Side-chain recognition between a nanobody and a RelE family toxin

The target is a type II toxin-antitoxin system RelE family toxin from Methanoregula.

Target sequence: MTYTIVANPEVEATFGKMAKKDVARFGQIIKKLQELGENPAIGKPLHRPMQGLRRVHIGHFILTYKFEKKKGLITLVDYAHHDEAYS

Starting nanobody (VHH), numbered sequentially along its chain: QVQLVESGGGSVQAGGSLRLSCAASGSTFRVLEMGWYRQAPGKQRELVAAIYSNGNIEYADFVKGRFTISRDNAKNTVYLQMNSLKPEDTAVYYCKAFVLVDGTIRRYQAYWGQGTQVTVSS

Modelled complex:
């Protein structure tokens, strides 16, 4: 079962810019999104107060997301540099 | 909605060649990646080759230079040239496209073809 992926507005804006300015890095993002679409459980679950969210690494960046098995839906919540994501 | 149409499968003797084609069509979408997967009876589906919108190409280790993936961007069509075929290559070959669908809410979606049988006789 392959999940549908949507992104919060800020993440979508960032991806839009990267698709034009940094084609190679955007390719890394696309590869990770395909992996998540096949198995969203591969990311590390987060603890309080961010229960229900998970994180995966894409190079020096961290993609934070959640998924809803019943809906077959992944929502991308945040995409940030490693130093900023672990604050 | 995106539809994938595969062609080019069939039966061939070991050492022979086949060329697979897959065309993506539909309403407003942008192809981010297209590729080929295969599934032999009793085995899990596995990557064969993929080509990304930035031109990067991936091959499974078992391909070892025998297969070549290419793309016609104008037609949203991907090809898989399969040479030096072995009986172990016998499988159903599936086209996959990972796309960005433009609508009220933009979404990333994988689409799969129905599969085409490749049979390699010893």
């Amino acid at each position: 079962m392959t999940y549908t992926i949507v992104a919060n507005p800020e993440v979508e804006a960032t991806f839009g810019k990267m698709a034009k300015k940094d084609v190679a890095r955007f390719g890394q993002i696309i590869k990770k999104l395909q992996e998540l679409g096949e198995n969203p459980a591969i990311g590390k679950p987060l603890h309080r107060p961010m229960q229900g969210l998970r994180r995966v690494h894409i190079g020096h960046f961290i993609l934070t997301y959640k998924f809803e098995k019943k809906k077959g839906l992944i929502t991308l919540v945040d995409y940030a540099h490693h130093d900023e994501a672990y604050s | 909605q995106v539809q994938l149409v595969e062609s080019g499968g069939g039966s061939v003797q070991a050492g022979g060649s086949l060329r697979l084609s897959c065309a993506a069509s539909g309403s407003t979408f942008r192809v981010l990646e297209m590729g080929w997967y295969r599934q032999a009876p009793g085995k899990q589906r596995e990557l064969v080759a993929a080509i990304y919108s930035n031109g990067n190409i991936e091959y499974a280790d078992f391909v070892k230079g025998r297969f070549t993936i290419s793309r016609d961007n104008a037609k949203n069509t991907v090809y898989l040239q399969m040479n030096s075929l072995k009986p172990e290559d016998t499988a159903v070959y599936y086209c996959k496209a990972f796309v960005l669908v433009d609508g009220t809410i933009r979404r990333y979606q994988a689409y799969w073809g129905q599969g085409t049988q490749v049979t390699v006789s010893s």

Every structure and binding outcome described here is a computational prediction, not a measurement.

Mutant 1. The change is L32Q, and predicted binding holds. Leu32, in the binder's CDR1, rests against Ile30 on a target helix, and glutamine keeps that contact, probably through its methylene groups. Elsewhere, binder Tyr108 loses a hydrogen bond to target Glu12 at no evident cost. The starting sequence remains the working design.

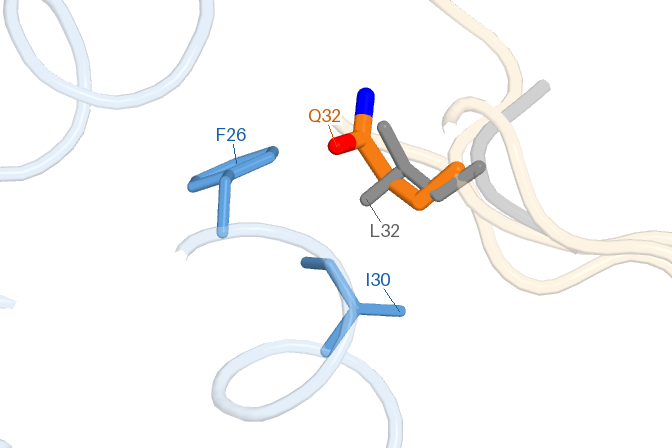
L32Q beside target Phe26 and Ile30, with the old side chain in gray, the new one in orange and the target's residues in blue. These views use one predicted model apiece and draw its polar contacts as dashes; the discussion ignores those that don't recur across predictions.

Mutant 2. Modelling Y52G/K96W/A110L suggests much poorer binding to the target. In the working design, Tyr52 of CDR2 lies against target Ile30 and Lys31, Lys96 of CDR3 hydrogen-bonds to target Gln34, and Ala110 of CDR3 grazes target Thr2. Glycine removes the ring, and tryptophan puts rigid bulk in place of a flexible amine. The mutant cannot be placed reliably on the target, so its contacts are unknown.

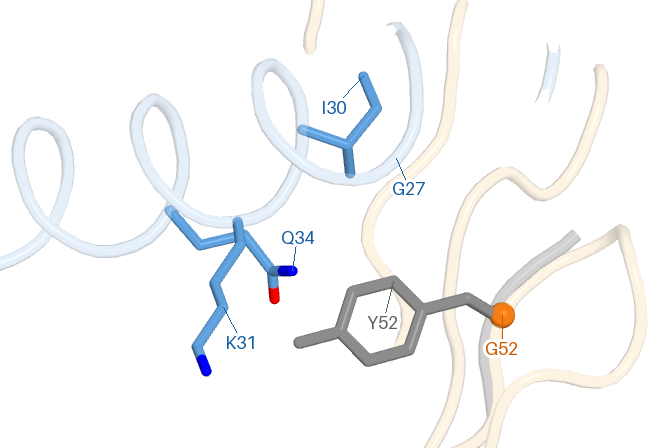
Y52G, overlaid on the working design's pose, with target Gly27, Ile30, Lys31 and Gln34.

Mutant 3. L32K/N54K/R107D: a far worse binder, by prediction. Binder Leu32 originally touches target Ile30, Asn54 of CDR2 hydrogen-bonds to the backbone of target Val23, and Arg107 of CDR3 leans on target Thr4. No dependable complex emerges for the mutant. New charges beside nonpolar helix residues may be unfavorable, but their effect cannot be separated from the charge reversal at 107.

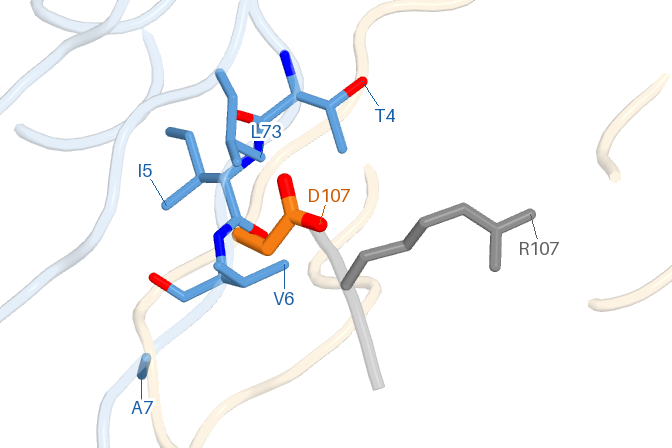
R107D, overlaid on the working design's pose, with target Thr4, Ile5, Val6 and Ala7.

Mutant 4. On a computed assessment, R106F/R107P/Y108W seems to hurt binding badly. This stretch of CDR3 runs along a target strand. Binder Tyr108 pairs backbone to backbone with target Ile5 and sets its ring against that residue and Leu33, while binder Arg106 forms a salt bridge with target Glu12. The mutant's placement is uncertain. Phenylalanine cannot make the salt bridge, proline may distort the paired backbone, and tryptophan may be too large.

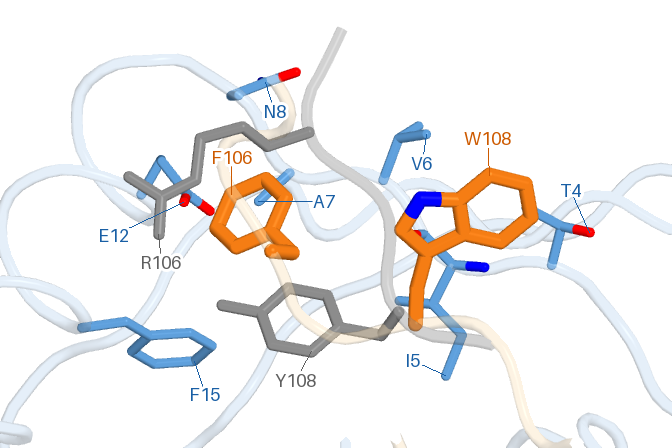
Y108W and R106F, overlaid on the working design's pose, with target Ile5, Val6, Glu12 and Phe15.

Mutant 5. With Y52E/R107S/A110D, predicted binding worsens sharply. Binder Glu52 only brushes the helix that tyrosine covered, and Ser107 hardly reaches the target strand. Binder Asp110 meets target Thr2 but brings a negative charge close to target Glu38. Although binder Glu33 gains a salt bridge with target Lys31, binder Leu32 loses its packing and Lys96 and Gln109 lose hydrogen bonds. Poorer packing and charge repulsion plausibly both contribute.

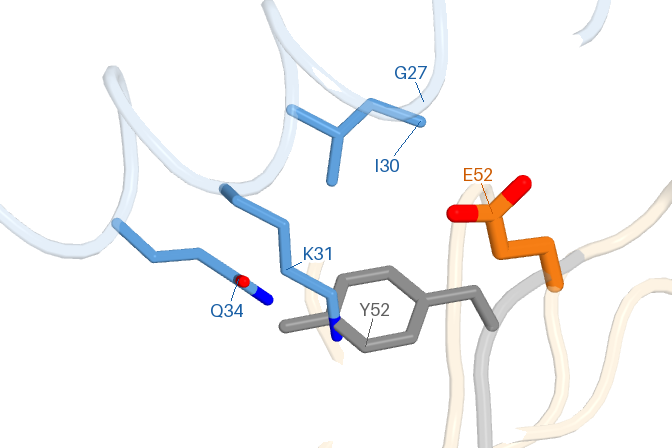
Y52E with target Gly27, Ile30, Lys31 and Gln34.

Mutant 6. Calculations on R106I/Y108K/Q109I suggest far poorer binding. The isoleucines can reproduce neither the salt bridge from binder Arg106 to target Glu12 nor the hydrogen bond from binder Gln109 to target Thr4. Lysine puts a charge in place of the ring that lay on nonpolar target Ile5 and Leu33. Any of these could matter, and there is no trustworthy bound structure to distinguish them.

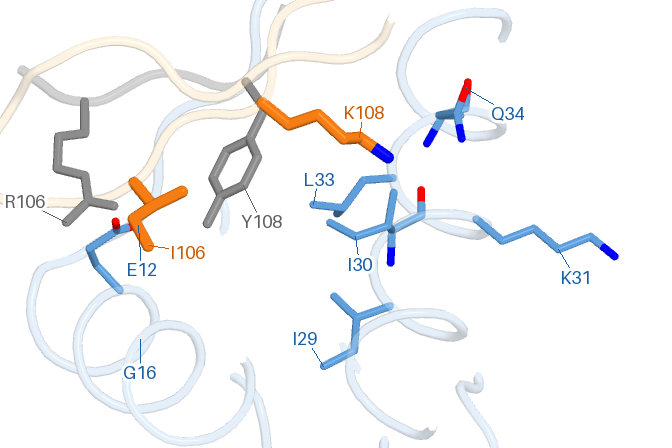
Y108K and R106I, overlaid on the working design's pose, with target Glu12, Ile30, Leu33 and Gln34.

Mutant 7. A110R: a better predicted binder. Where alanine merely grazed target Thr2, the long arginine side chain lies along target Glu38 and forms a salt bridge with it. Binder Glu33 and Tyr52 also gain helix contacts, while Tyr108 loses its hydrogen bond to target Glu12. Charge complementarity is the likely benefit, consistent with the poor showing of the mutant containing Asp110. This becomes the working design.

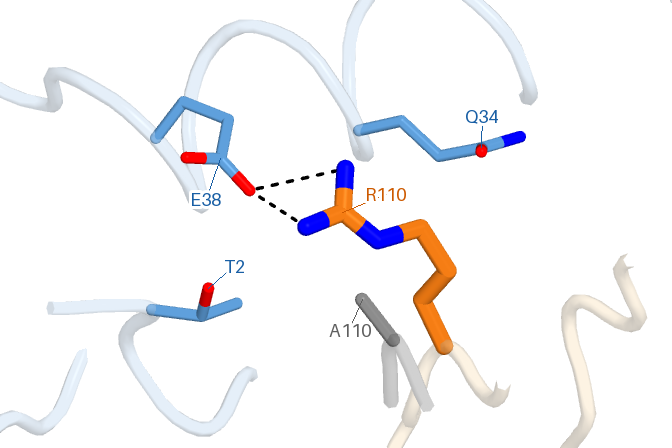
A110R with target Thr2, Gln34 and Glu38.

Mutant 8. In the model, I105F/Q109K/R110A seems to help binding. The binder shifts on the target. Its CDR3 residue Ile105 formerly touched target Val6, whereas Phe105 settles among target Phe15, Gly16, Ala19 and Phe26, where small helix residues appear to leave room for a ring beside aromatic neighbors. Binder Lys109 hydrogen-bonds to target Thr4 and the Thr2 backbone, and binder Arg106 gains backbone pairing with target Ala7. Together these apparently outweigh the lost salt bridge to target Glu38, though no change is tested alone. The mutant becomes the working design, with alanine back at 110.

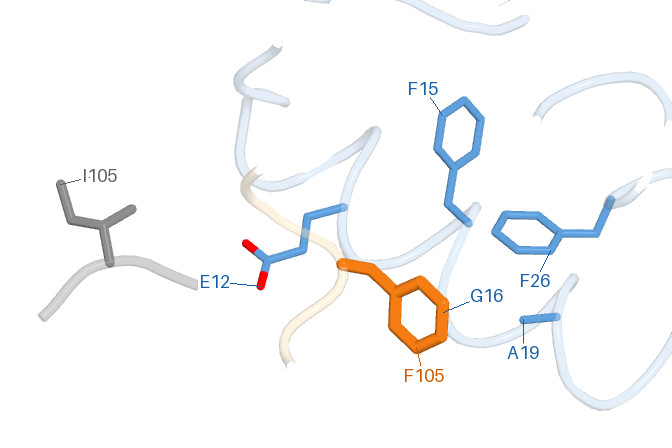
I105F, with the previous binder overlaid on the new pose, beside target Phe15, Gly16, Ala19 and Phe26.

Mutant 9. For N56D, predicted binding holds. Neither asparagine nor aspartate at this CDR2 position makes a lasting contact with the target, which probably explains why the added charge matters so little. The working design is retained.

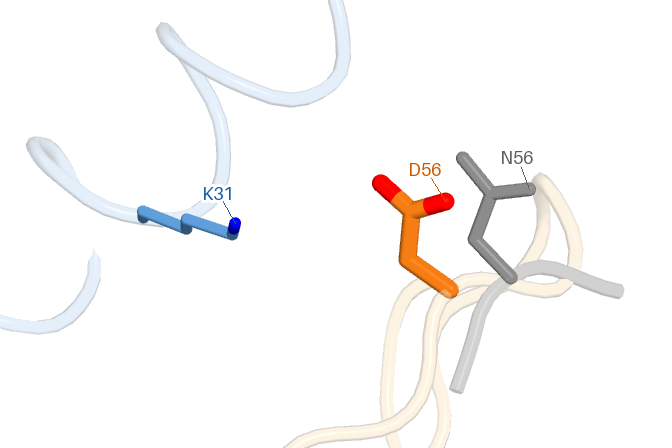
N56D with target Lys31.

Mutant 10. Modelling A110S suggests essentially unchanged binding. Like alanine, serine only skims target Thr2 and Glu38, adding a light touch on Gln34; it seems too short to engage them firmly. Binder framework residue Trp112 comes to rest against target Glu38 without clear benefit, and the change is not kept.

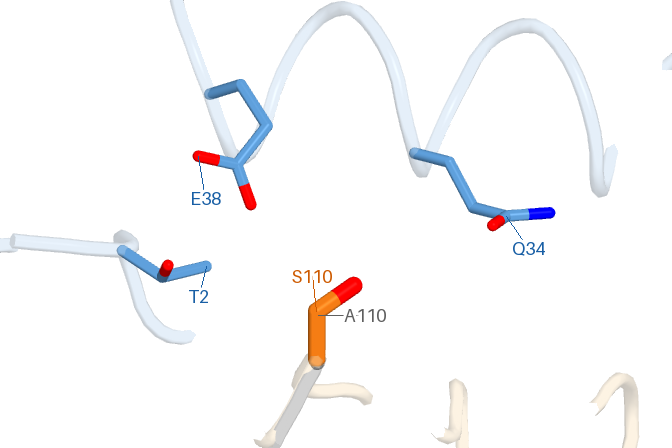
A110S with target Thr2, Gln34 and Glu38.

Mutant 11. E33D/Y52L: a much worse binder, as computed. Asp33 in CDR1 forms a hydrogen bond with target Gln34, which glutamate scarcely reached. Binder Leu52, however, has no stable contact where tyrosine covered target Ile30 and Lys31. That loss is the likelier cause, and it suggests that hydrophobicity cannot replace the reach and flat face of a ring.

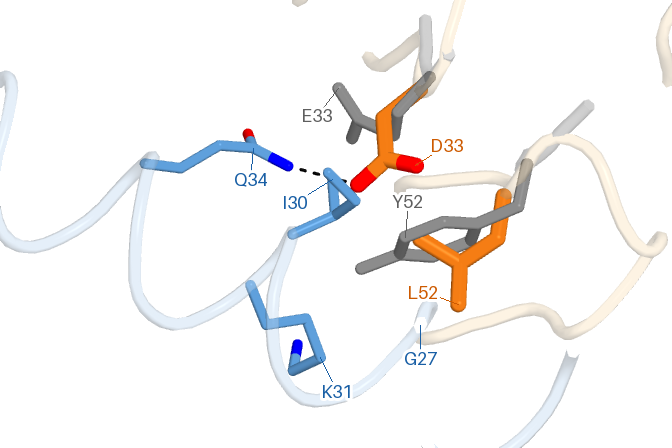
Y52L and E33D with target Gly27, Ile30, Lys31 and Gln34.

Mutant 12. By prediction, R107H seems binding-neutral. Arginine and histidine at this binder position both lie against target Val6, so the contact appears to need some side-chain surface but no full positive charge. The working design keeps Arg107.

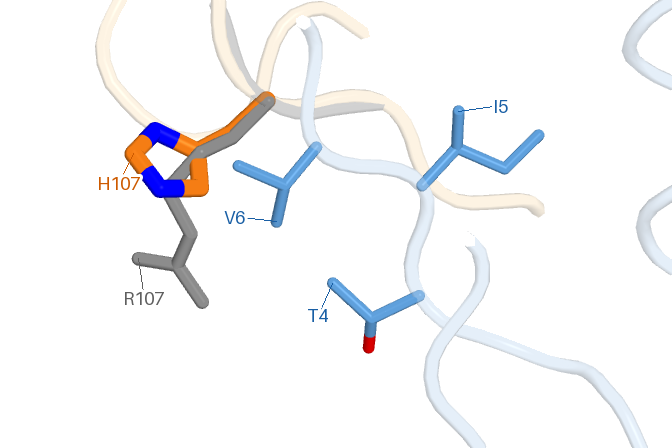
R107H with target Thr4, Ile5 and Val6.

Mutant 13. The changes are N54S/Y108V, and predicted binding worsens greatly. Binder Val108 preserves the backbone hydrogen bond with target Ile5 but loses the ring's packing against Ile5 and Leu33. Binder Ser54 keeps only a trace of asparagine's contact with target Val23. Binder Phe105 also slips off target Gly16 and Ala19, and the pairing with target Ala7 disappears. The ring at 108 may brace the whole loop, although N54S could share the blame.

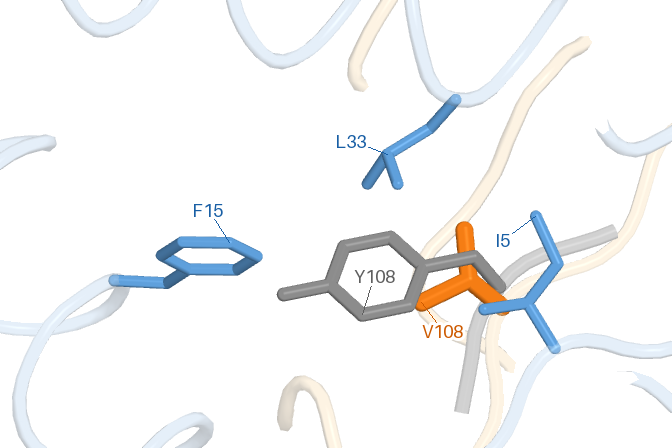
Y108V with target Ile5, Phe15 and Leu33.

Mutant 14. Calculations on F105V/Y108F/A110Q suggest much poorer binding. Binder Val105 touches target Glu12, Phe15 and Gly16 but falls short of Ala19 and Phe26. Binder Phe108 keeps tyrosine's contacts and adds target Phe15. Binder Gln110 hydrogen-bonds to target Glu38, while binder Lys109 loses its bond to target Thr2. The underfilled patch around position 105 is the most plausible cause, but a role for the missing tyrosine hydroxyl or the glutamine is not excluded.

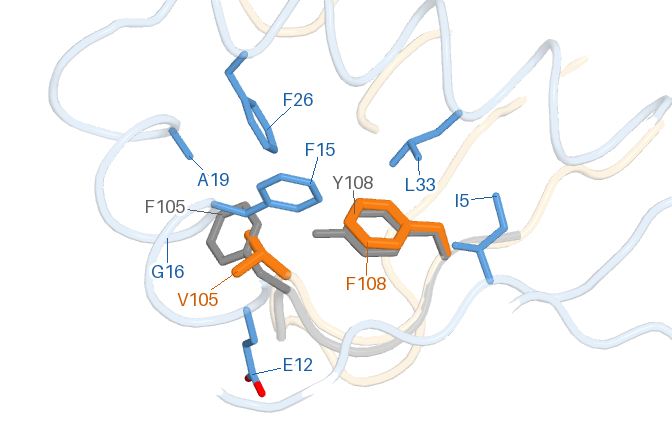
F105V and Y108F with target Ile5, Phe15, Ala19, Phe26 and Leu33.

Mutant 15. L32D/F98W: a far worse predicted binder. In the working design, Phe98 of CDR3 sits against target Ile30, Leu33 and Gln34, and binder Leu32 also meets target Ile30. The mutant has no well-defined binding mode. A carboxylate would be costly to bury on this nonpolar surface, and the larger indole may not fit where the phenyl ring did.

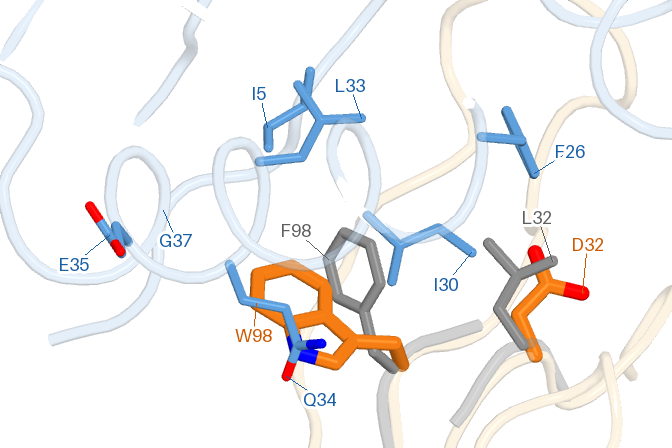
F98W and L32D, overlaid on the working design's pose, with target Ile30, Leu33 and Gln34.

Mutant 16. In the model, Y52F/F98D seems to hurt binding severely, and the bound arrangement is again unreliable. Binder position 52 loses only a hydroxyl from the ring that covered target Ile30 and Lys31. Position 98 exchanges its entire ring for a short, charged group at the site facing target Ile30 and Leu33. Chemistry points to F98D as the greater disturbance, though the pair does not isolate it.

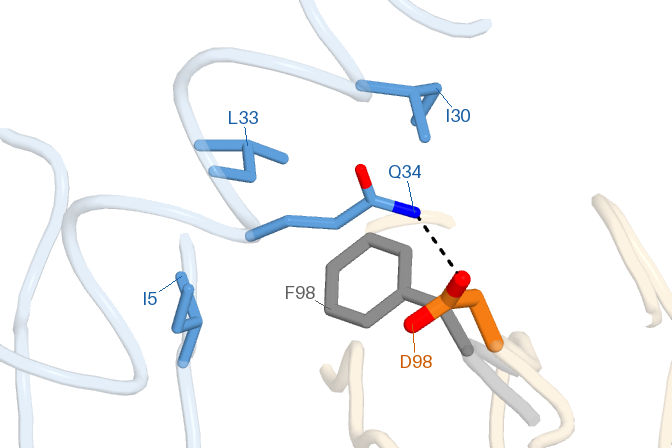
F98D with target Ile5, Ile30, Leu33 and Gln34.

Mutant 17. With E33M/N56D, predicted binding improves. Binder Met33 only lightly touches target Ile30 and Gln34, and Asp56 makes no lasting contact, so their own contacts explain little. Elsewhere, binder Lys96 gains a salt bridge with target Glu38 and a hydrogen bond to the Gln34 backbone. Binder Trp112 also meets target Glu38, while binder Lys109 releases target Thr2. Since N56D alone is neutral, E33M is the probable source of the gain, perhaps because removing a negative charge frees Lys96 to engage the target. Both changes enter the working design.

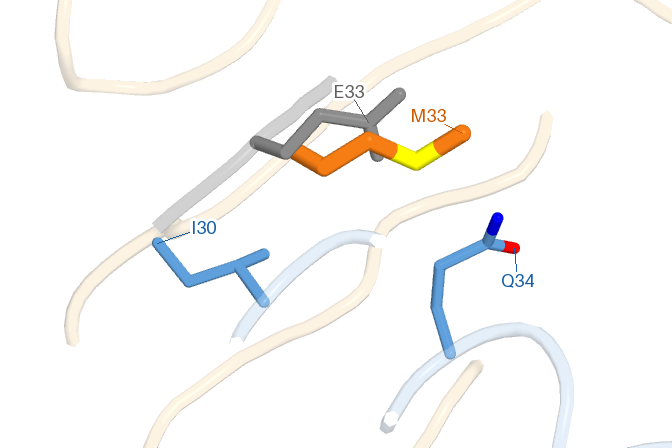
E33M with target Ile30 and Gln34.

Mutant 17 is the best design overall. It differs from the start by E33M/N56D/I105F/Q109K, is predicted to bind far better, and has a confidently modelled interface.

Final sequence: QVQLVESGGGSVQAGGSLRLSCAASGSTFRVLMMGWYRQAPGKQRELVAAIYSNGDIEYADFVKGRFTISRDNAKNTVYLQMNSLKPEDTAVYYCKAFVLVDGTFRRYKAYWGQGTQVTVSS

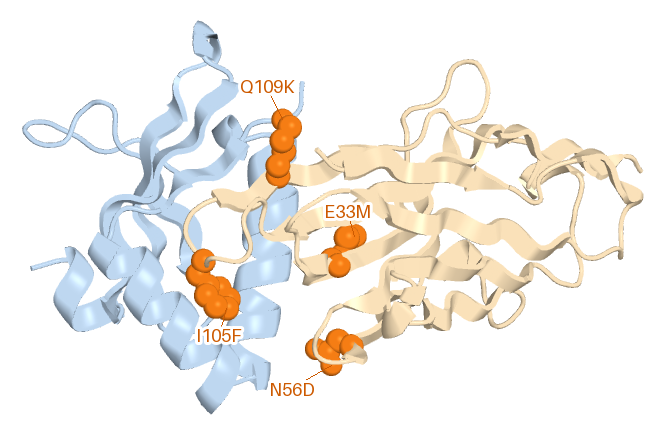
The whole final complex, with the target in pale blue, the binder in pale orange and the side chains that differ from the start as orange spheres.

The predictions favor a binder that lays aromatic rings on this target's nonpolar surfaces. Binder Tyr52 covers target Ile30 and Lys31; binder Phe98 and Tyr108 converge on target Ile5 and Leu33; and binder Phe105 fills the patch formed by target Phe15, Gly16, Ala19 and Phe26. The CDR3 backbone at 106 and 108 pairs with the target strand at Ala7 and Ile5.

Around these rings, the models favor complementary polar groups: binder Glu58 opposite target Lys31, binder Lys96 reaching target Gln34 and Glu38 with support from binder Trp112, and a hydrogen-bonding side chain at 109 for target Thr4. Uncharged methionine appears preferable to glutamate at binder position 33. The binder tolerates glutamine at 32, aspartate at 56, histidine at 107 and serine at 110, and arginine at 110 helps in the earlier pose.

The predictions disfavor small, aliphatic or charged replacements for the key rings, charged side chains at 32 beside target Ile30, and an acid at 110 near target Glu38. Tryptophan at binder positions 96, 98 or 108 and proline at 107 also occur only in mutants predicted to bind much worse. All these cautions come from combined changes, so the cost of any single one remains an inference.